# Side-chain changes in a nanobody against an addiction module antidote protein

The target is an addiction module antidote protein from Pseudomonadota. The site is mostly helical, with an adjoining N-terminal loop, and mixes hydrophobic and charged side chains. All structures and binding outcomes here are computed, and none has been checked by measurement.

Target sequence: MPIQTEPFDAARYLESPEAQAELLSDAFQNGDASYIATTLGVIARARGMTLVAREAGVTREALYRTLSAEGDPKLSTLLGVMKALNISLHAEMRQ

Starting nanobody (VHH): QLQLVESGGGLVQPGGSLRLSCEASGSISNIYATAWYRQAPGKQRELVAWIILRSAINYADSVKGRFTISRDNAKNTVYLQMNSLRPEDTAIYYCAAEQIRPDGRDTHWGKGTPVTVSS

Here is the predicted structure of the unmutated complex.
Amino acid sequence: MPIQTEPFDAARYLESPEAQAELLSDAFQNGDASYIATTLGVIARARGMTLVAREAGVTREALYRTLSAEGDPKLSTLLGVMKALNISLHAEMRQ
Amino acid sequence: QLQLVESGGGLVQPGGSLRLSCEASGSISNIYATAWYRQAPGKQRELVAWIILRSAINYADSVKGRFTISRDNAKNTVYLQMNSLRPEDTAIYYCAAEQIRPDGRDTHWGKGTPVTVSS
């Protein structure tokens, strides 16, 4: 009998909309543009890249490249992805 | 190809501390999560801790409050700080990383670093 290994538990965490919002909020607060793009890419892959690309008005291939550490998504792409993920943006004043 | 190298294991007395390192090299793009597992002789491999990106973290109940996982992005390295070590923490500790792709996921494993907690 082959030995069964436990599934990698991080994937189940990424399925949670609450976790997705927390990861993204941390990225906006503490990360640079590259990290924000990477974080969105991870969430988009978890939610379904084809669906997210369609809602954002780009191809899957373009979305994959744009939402990577090397990517620099246009504001319209960022907003389209956020809508596809059902994530809202807020602005707060800092001190 | 993605390669993971663990280091920092050794022999330590109960109550002692060790810091394990997992350094990633090769095809490191799209790693979203890194985890530490351990396997004691005659037992199944068990999850110890994981980190997603820079900040989402979880621990096995048996190590909460004693172990801390962290990440140094500049060095492509994930750490496991192990404090208040007990004999039951004796195991080979493995680093695993997962890359998520549009059509699947790949899990990669290191070769392990042994930890012995003994008087």

Numbering runs sequentially along each chain, and residues are the binder's unless marked as the target's. Each round modifies the template, meaning the best design so far.

## 1. L53Y

The L53Y variant shows greatly reduced predicted binding and is dropped. In CDR2, L53 rests against target Y35 and T39. The variant cannot be placed reliably, so its contacts are unknown, but a rigid tyrosine ring may be too large for the spot.

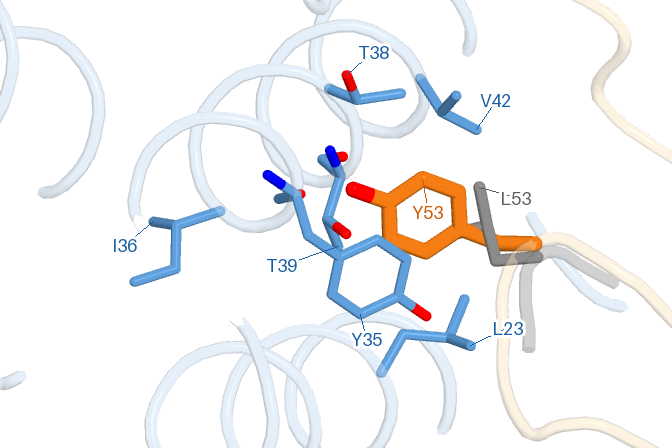
L53Y overlaid on the template's pose, with the old side chain gray, the new one orange, and target residues including Y35 and T39 blue. Dashes in these pictures mark polar contacts in a single prediction; the text follows the consensus of the predictions, so the two can differ.

## 2. N30L/A35L

Binding-wise, N30L/A35L is predicted to be impaired, so the template stays. The nanobody docks differently, and CDR1 position 30 trades a hydrogen bond to target Y64 for contact with target D26, A27 and Y35. Position 35 still meets target F8. Either leucine could be behind the rearrangement.

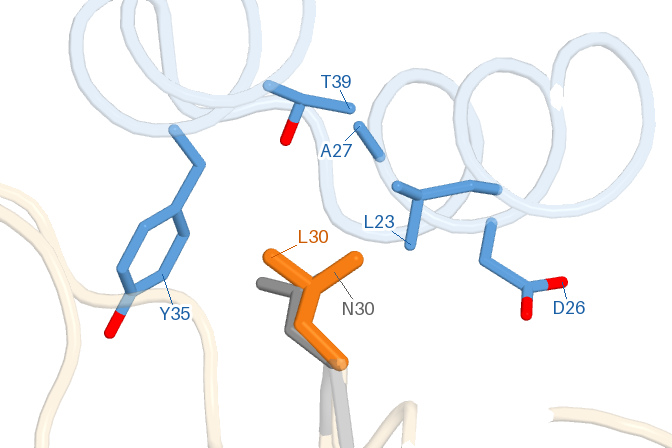
N30L near target D26, A27 and Y35, with the old binder overlaid on the new pose.

## 3. I52T/P102R

The I52T/P102R variant is modelled as a much weaker binder than the template and is discarded. I52 in CDR2 covers target A10, Y13, L14 and L23, while P102 in CDR3 touches target Y64. No dependable pose emerges for the variant. Threonine may underfill the hydrophobic patch, or losing proline may loosen CDR3.

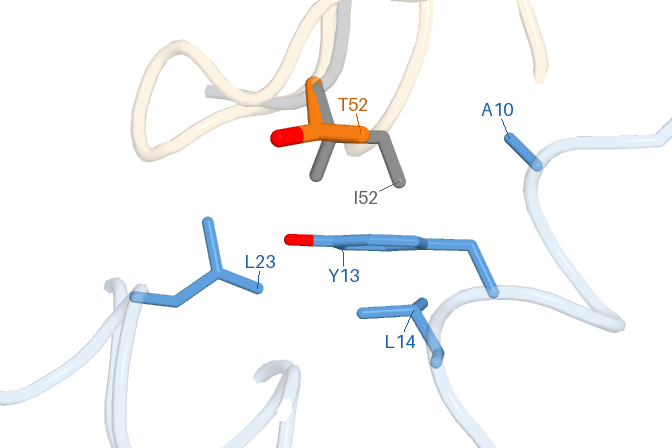
I52T overlaid on the template's pose beside target A10, Y13, L14 and L23.

## 4. Y32W

So, Y32W versus the template: they are predicted to bind about the same, and tyrosine stays. Y32 in CDR1 lies against target L14 and V42. The larger indole keeps both and also reaches target A10 and A11, but the extra coverage brings no evident benefit.

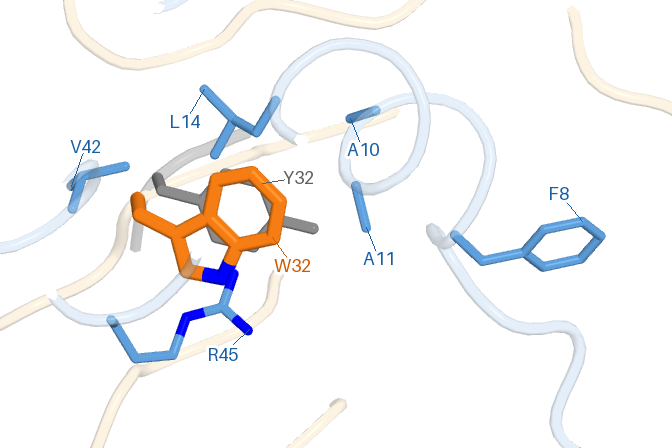
Y32W with target A10, A11, L14 and V42.

## 5. N30Y

Predicted affinity following N30Y turns out far lower, and the change is rejected. N30 hydrogen-bonds to target Y64, whereas the tyrosine variant has no trustworthy placement. Together with round 2, this suggests that position 30 copes poorly with bulkier, more hydrophobic side chains.

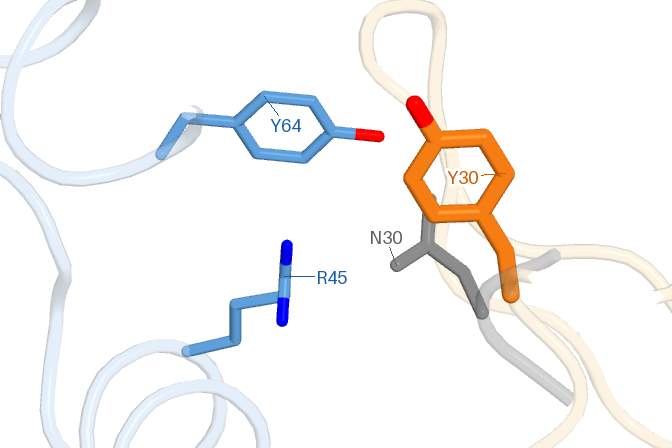
N30Y overlaid on the template's pose near target R45 and Y64.

## 6. R105F

The R105F variant shows improved predicted binding and becomes the template. R105 in CDR3 only grazes target A11, while phenylalanine settles against target V42 and R45. Elsewhere, D103 gains contact with target R60, and I52 loses target L14. The ring plausibly suits the valine and the aliphatic stretch of the target's arginine, and the change also removes a positive charge near that arginine.

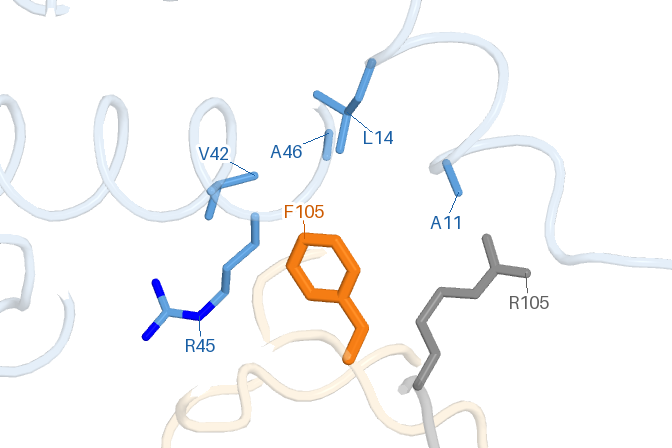
R105F with target A11, L14, V42 and R45.

## 7. I52M/S55T

In binding terms, I52M/S55T is predicted to be improved, and both changes join R105F in the template. I52 touches target A10 and Y13, and the longer, flexible methionine adds target L14 and L23. Nearby in CDR2, S55 only brushes target D26, but threonine hydrogen-bonds to it. Framework Y37 also leaves target F8 and hydrogen-bonds to target D9. Better filling and new polar contacts could both help, so neither change gets sole credit.

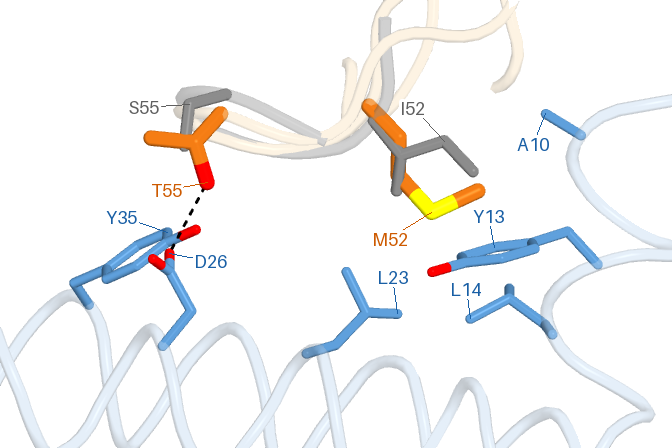
I52M/S55T with target A10, Y13, L14, L23 and D26.

## 8. Y32F/E98M

So, Y32F/E98M against the template: the variant is expected to bind far more weakly and is dropped. Y32 sits on target L14 and V42, and E98 in CDR3 on target F8. Both changes remove polar groups, but without a credible pose there are no new contacts to explain the loss.

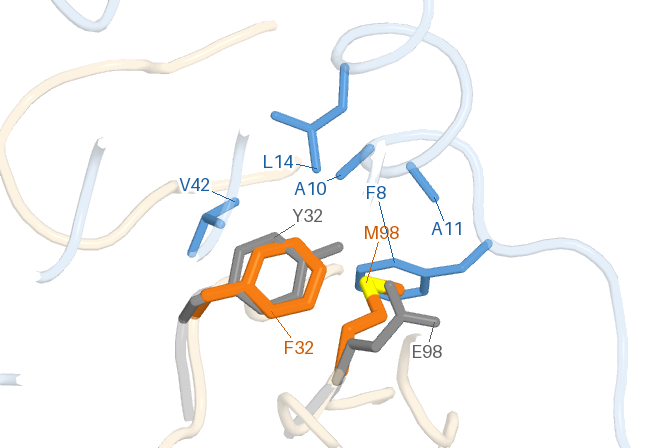
Y32F/E98M overlaid on the template's pose near target F8, L14 and V42.

## 9. T55Y/F105Q

Computed affinity following T55Y/F105Q turns out much lower, so the template stands. Y55 leans on target L23 and D26 without threonine's hydrogen bond. F105 touches target L14, V42 and R45 in the template, and glutamine retains only the last. The pose shifts, Y32 loses target L14, and Y37 loses its hydrogen bonds to target D9. Each change gives up an interaction, and either may be costly.

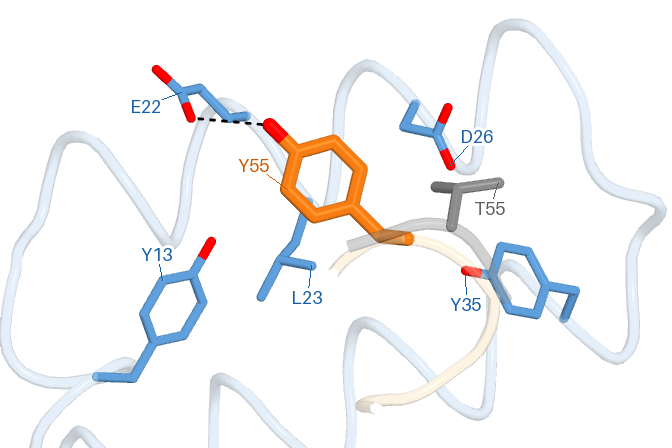
T55Y with target L23, D26 and Y35.

## 10. P102Y

The P102Y variant shows essentially unchanged predicted binding and is not kept. Tyrosine preserves proline's contact with target Y64 and adds a backbone hydrogen bond to target R45, while D103 picks up target M49. These additions bring no clear gain. Proline does appear dispensable, which makes a loosened CDR3 a less likely explanation for round 3.

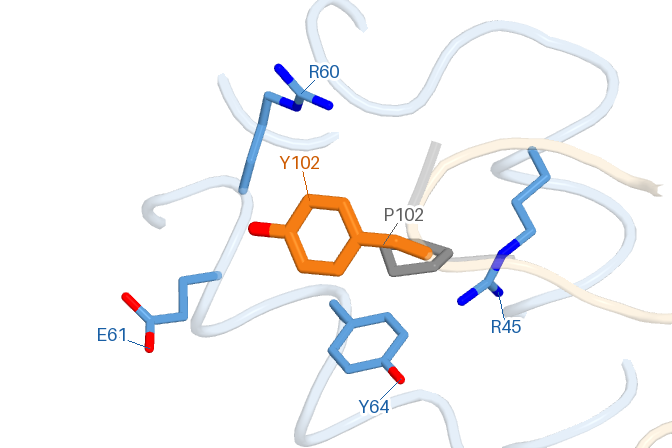
P102Y with target R45, R60 and Y64.

## 11. S29L/E98M

Binding-wise, S29L/E98M is predicted to be severely impaired and is set aside. Position 29 in CDR1 has no lasting target contact as either residue. Position 98 moves from target F8 to target A10 as the pose shifts. A96 also loses target F8, and Y37 moves onto that ring at the expense of a hydrogen bond to target D9. This rearrangement may account for the loss.

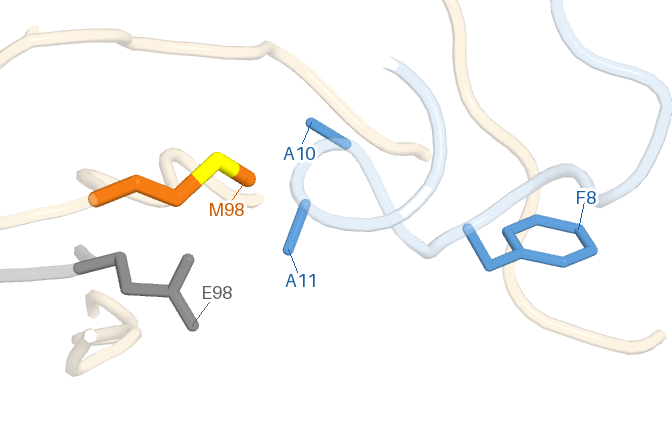
E98M in the double variant, with target F8, A10 and A11.

## 12. E98M

The E98M variant is modelled as a weaker binder than the template, so glutamate stays. E98 contacts target F8, while methionine finds no steady partner. T107 loses target F8 too, W50 loses target D9, and Y37 loses a hydrogen bond to that aspartate. Glutamate may help organize this whole region. The drop is smaller than in rounds 8 and 11, suggesting that the accompanying changes add to the cost there.

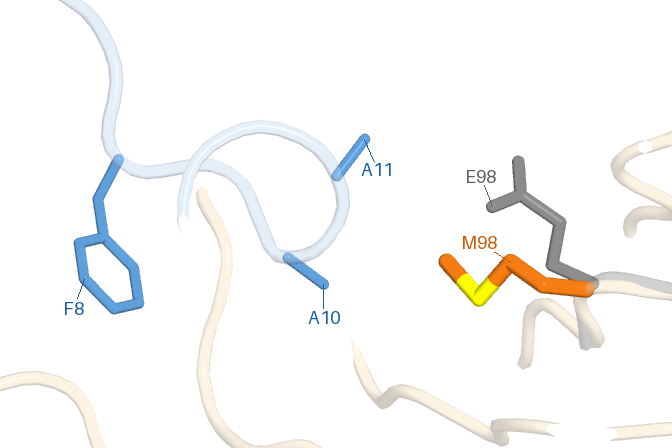
E98M alone, with target F8, A10 and A11.

## 13. N30D

So, N30D versus the template: predicted binding is about equal, and asparagine stays. In this template N30 no longer holds any steady target contact, and aspartate makes none either. A polar side chain of similar size seems to be tolerated, even with a charge.

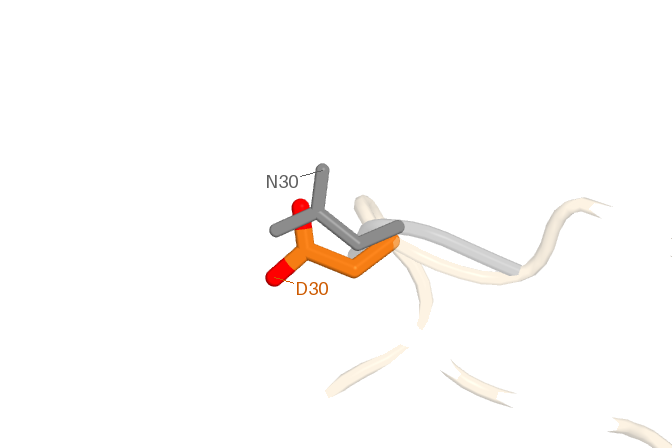
N30D, with no target residue close enough to draw.

## 14. W50Y/R54F

Predicted affinity following W50Y/R54F turns out far lower, and neither CDR2 change is kept. W50 spans target D9, A10 and Y13, but the smaller tyrosine misses the aspartate. Phenylalanine keeps R54's packing against target Y35, yet loses both the backbone hydrogen bond to it and a salt bridge with target D32. Hydrogen bonds from Y37 to target D9 and from T55 to target D26 also go. Lost charge pairing and reduced ring area are both plausible causes.

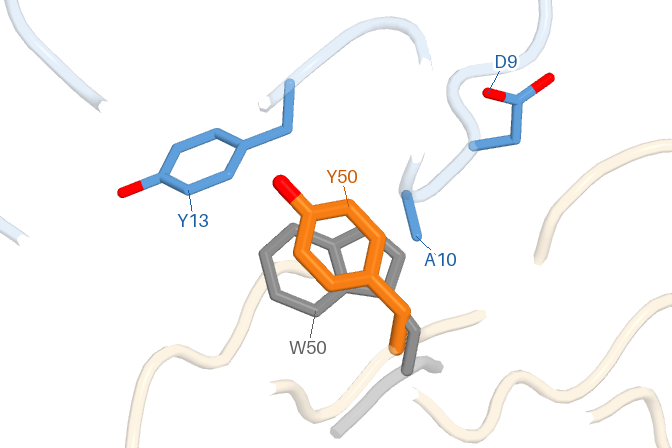
W50Y with target D9, A10 and Y13.

## 15. M52L/F105Y

The M52L/F105Y variant shows sharply reduced predicted binding and is discarded. Leucine keeps three of methionine's partners but misses target Y13. Y105 keeps target R45 while losing target L14 and V42, and Y37 lets go of target D9. Leucine's shorter reach or a hydroxyl in hydrophobic surroundings could be responsible, however conservative both changes look.

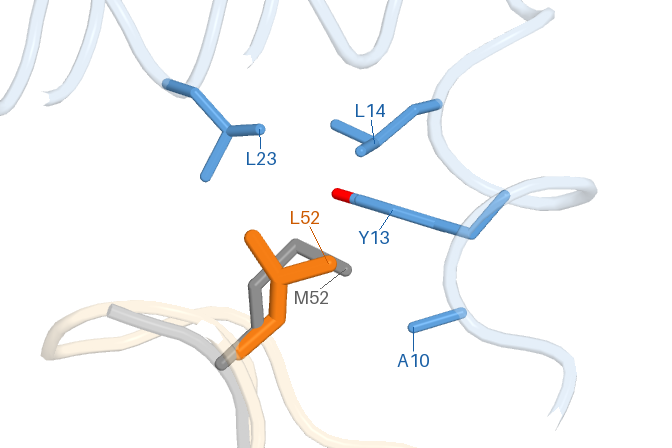
M52L with target A10, Y13, L14 and L23.

## 16. T55Y/A96M

Binding-wise, T55Y/A96M is predicted to be heavily impaired, leaving the template in place. Y55 again touches target D26 without hydrogen-bonding. In CDR3, M96 meets target F8 as alanine does, but Y37 loses its hydrogen bonds to target D9 and Y32 loses target L14. Crowding at 96 may contribute. T55Y is also suspect after round 9, though neither round tests it alone.

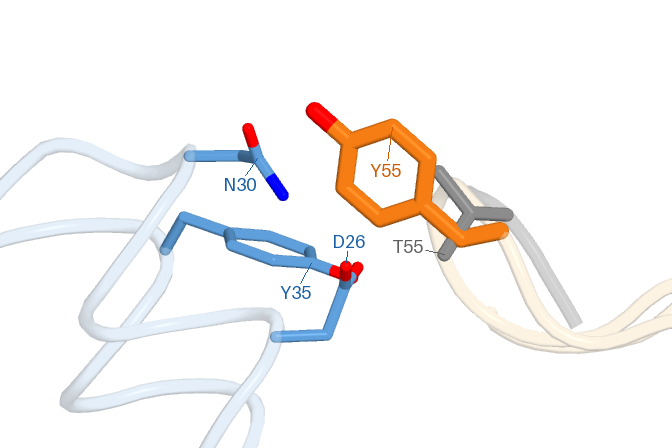
T55Y with target D26, N30 and Y35.

## 17. F105I

The F105I variant is modelled as a much weaker binder than the template and is dropped. Isoleucine holds target R45 but loses target L14 and V42. Y32 also loses target L14, and Y37 its hydrogen bonds to target D9. Hydrophobicity alone seems insufficient. Comparison with arginine, glutamine and tyrosine suggests that this spot prefers a flat ring with no polar tip.

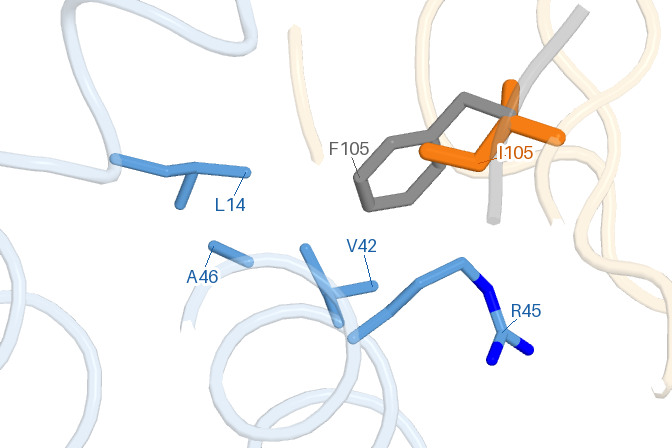
F105I with target L14, V42, R45 and A46.

## What the target wants

The best design is I52M/S55T/R105F, from round 7. It is predicted to bind far better than the starting nanobody, with moderate confidence in the modelled interface.

Final sequence: QLQLVESGGGLVQPGGSLRLSCEASGSISNIYATAWYRQAPGKQRELVAWIMLRTAINYADSVKGRFTISRDNAKNTVYLQMNSLRPEDTAIYYCAAEQIRPDGFDTHWGKGTPVTVSS

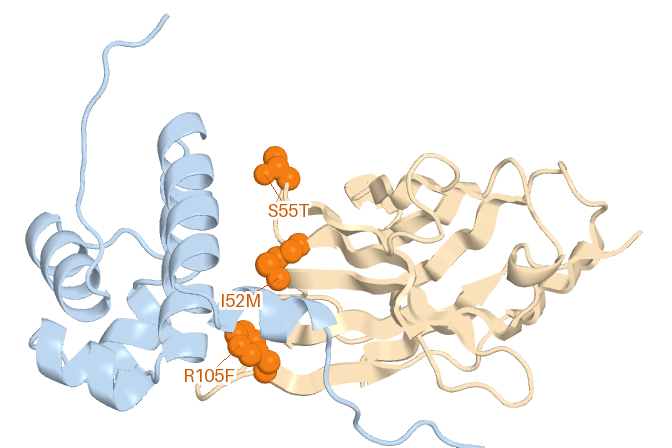
The final complex, with the target pale blue, the binder pale orange, and the changed side chains M52, T55 and F105 as orange spheres.

The predictions favor closely fitted hydrophobic side chains around target L14: phenylalanine at 105, which also covers target V42 and R45, and a tyrosine or tryptophan ring at 32. Flexible M52 on the same patch and T55 hydrogen-bonding to target D26 are supported as a pair.

They also favor keeping L53 against target Y35 and T39, and E98 beside target F8. Less direct evidence supports R54 pairing with target D32, W50 and Y37 engaging target D9, and small residues at 35 and 96 next to target F8.

The changes to avoid, on these predictions, are tyrosine at 30 or 53, methionine at 98 and isoleucine at 105. Tyrosine at 55 and glutamine or tyrosine at 105 look unfavorable too, though they appear only in paired changes. Larger rings at 32 and 102 add contacts without improving predicted binding.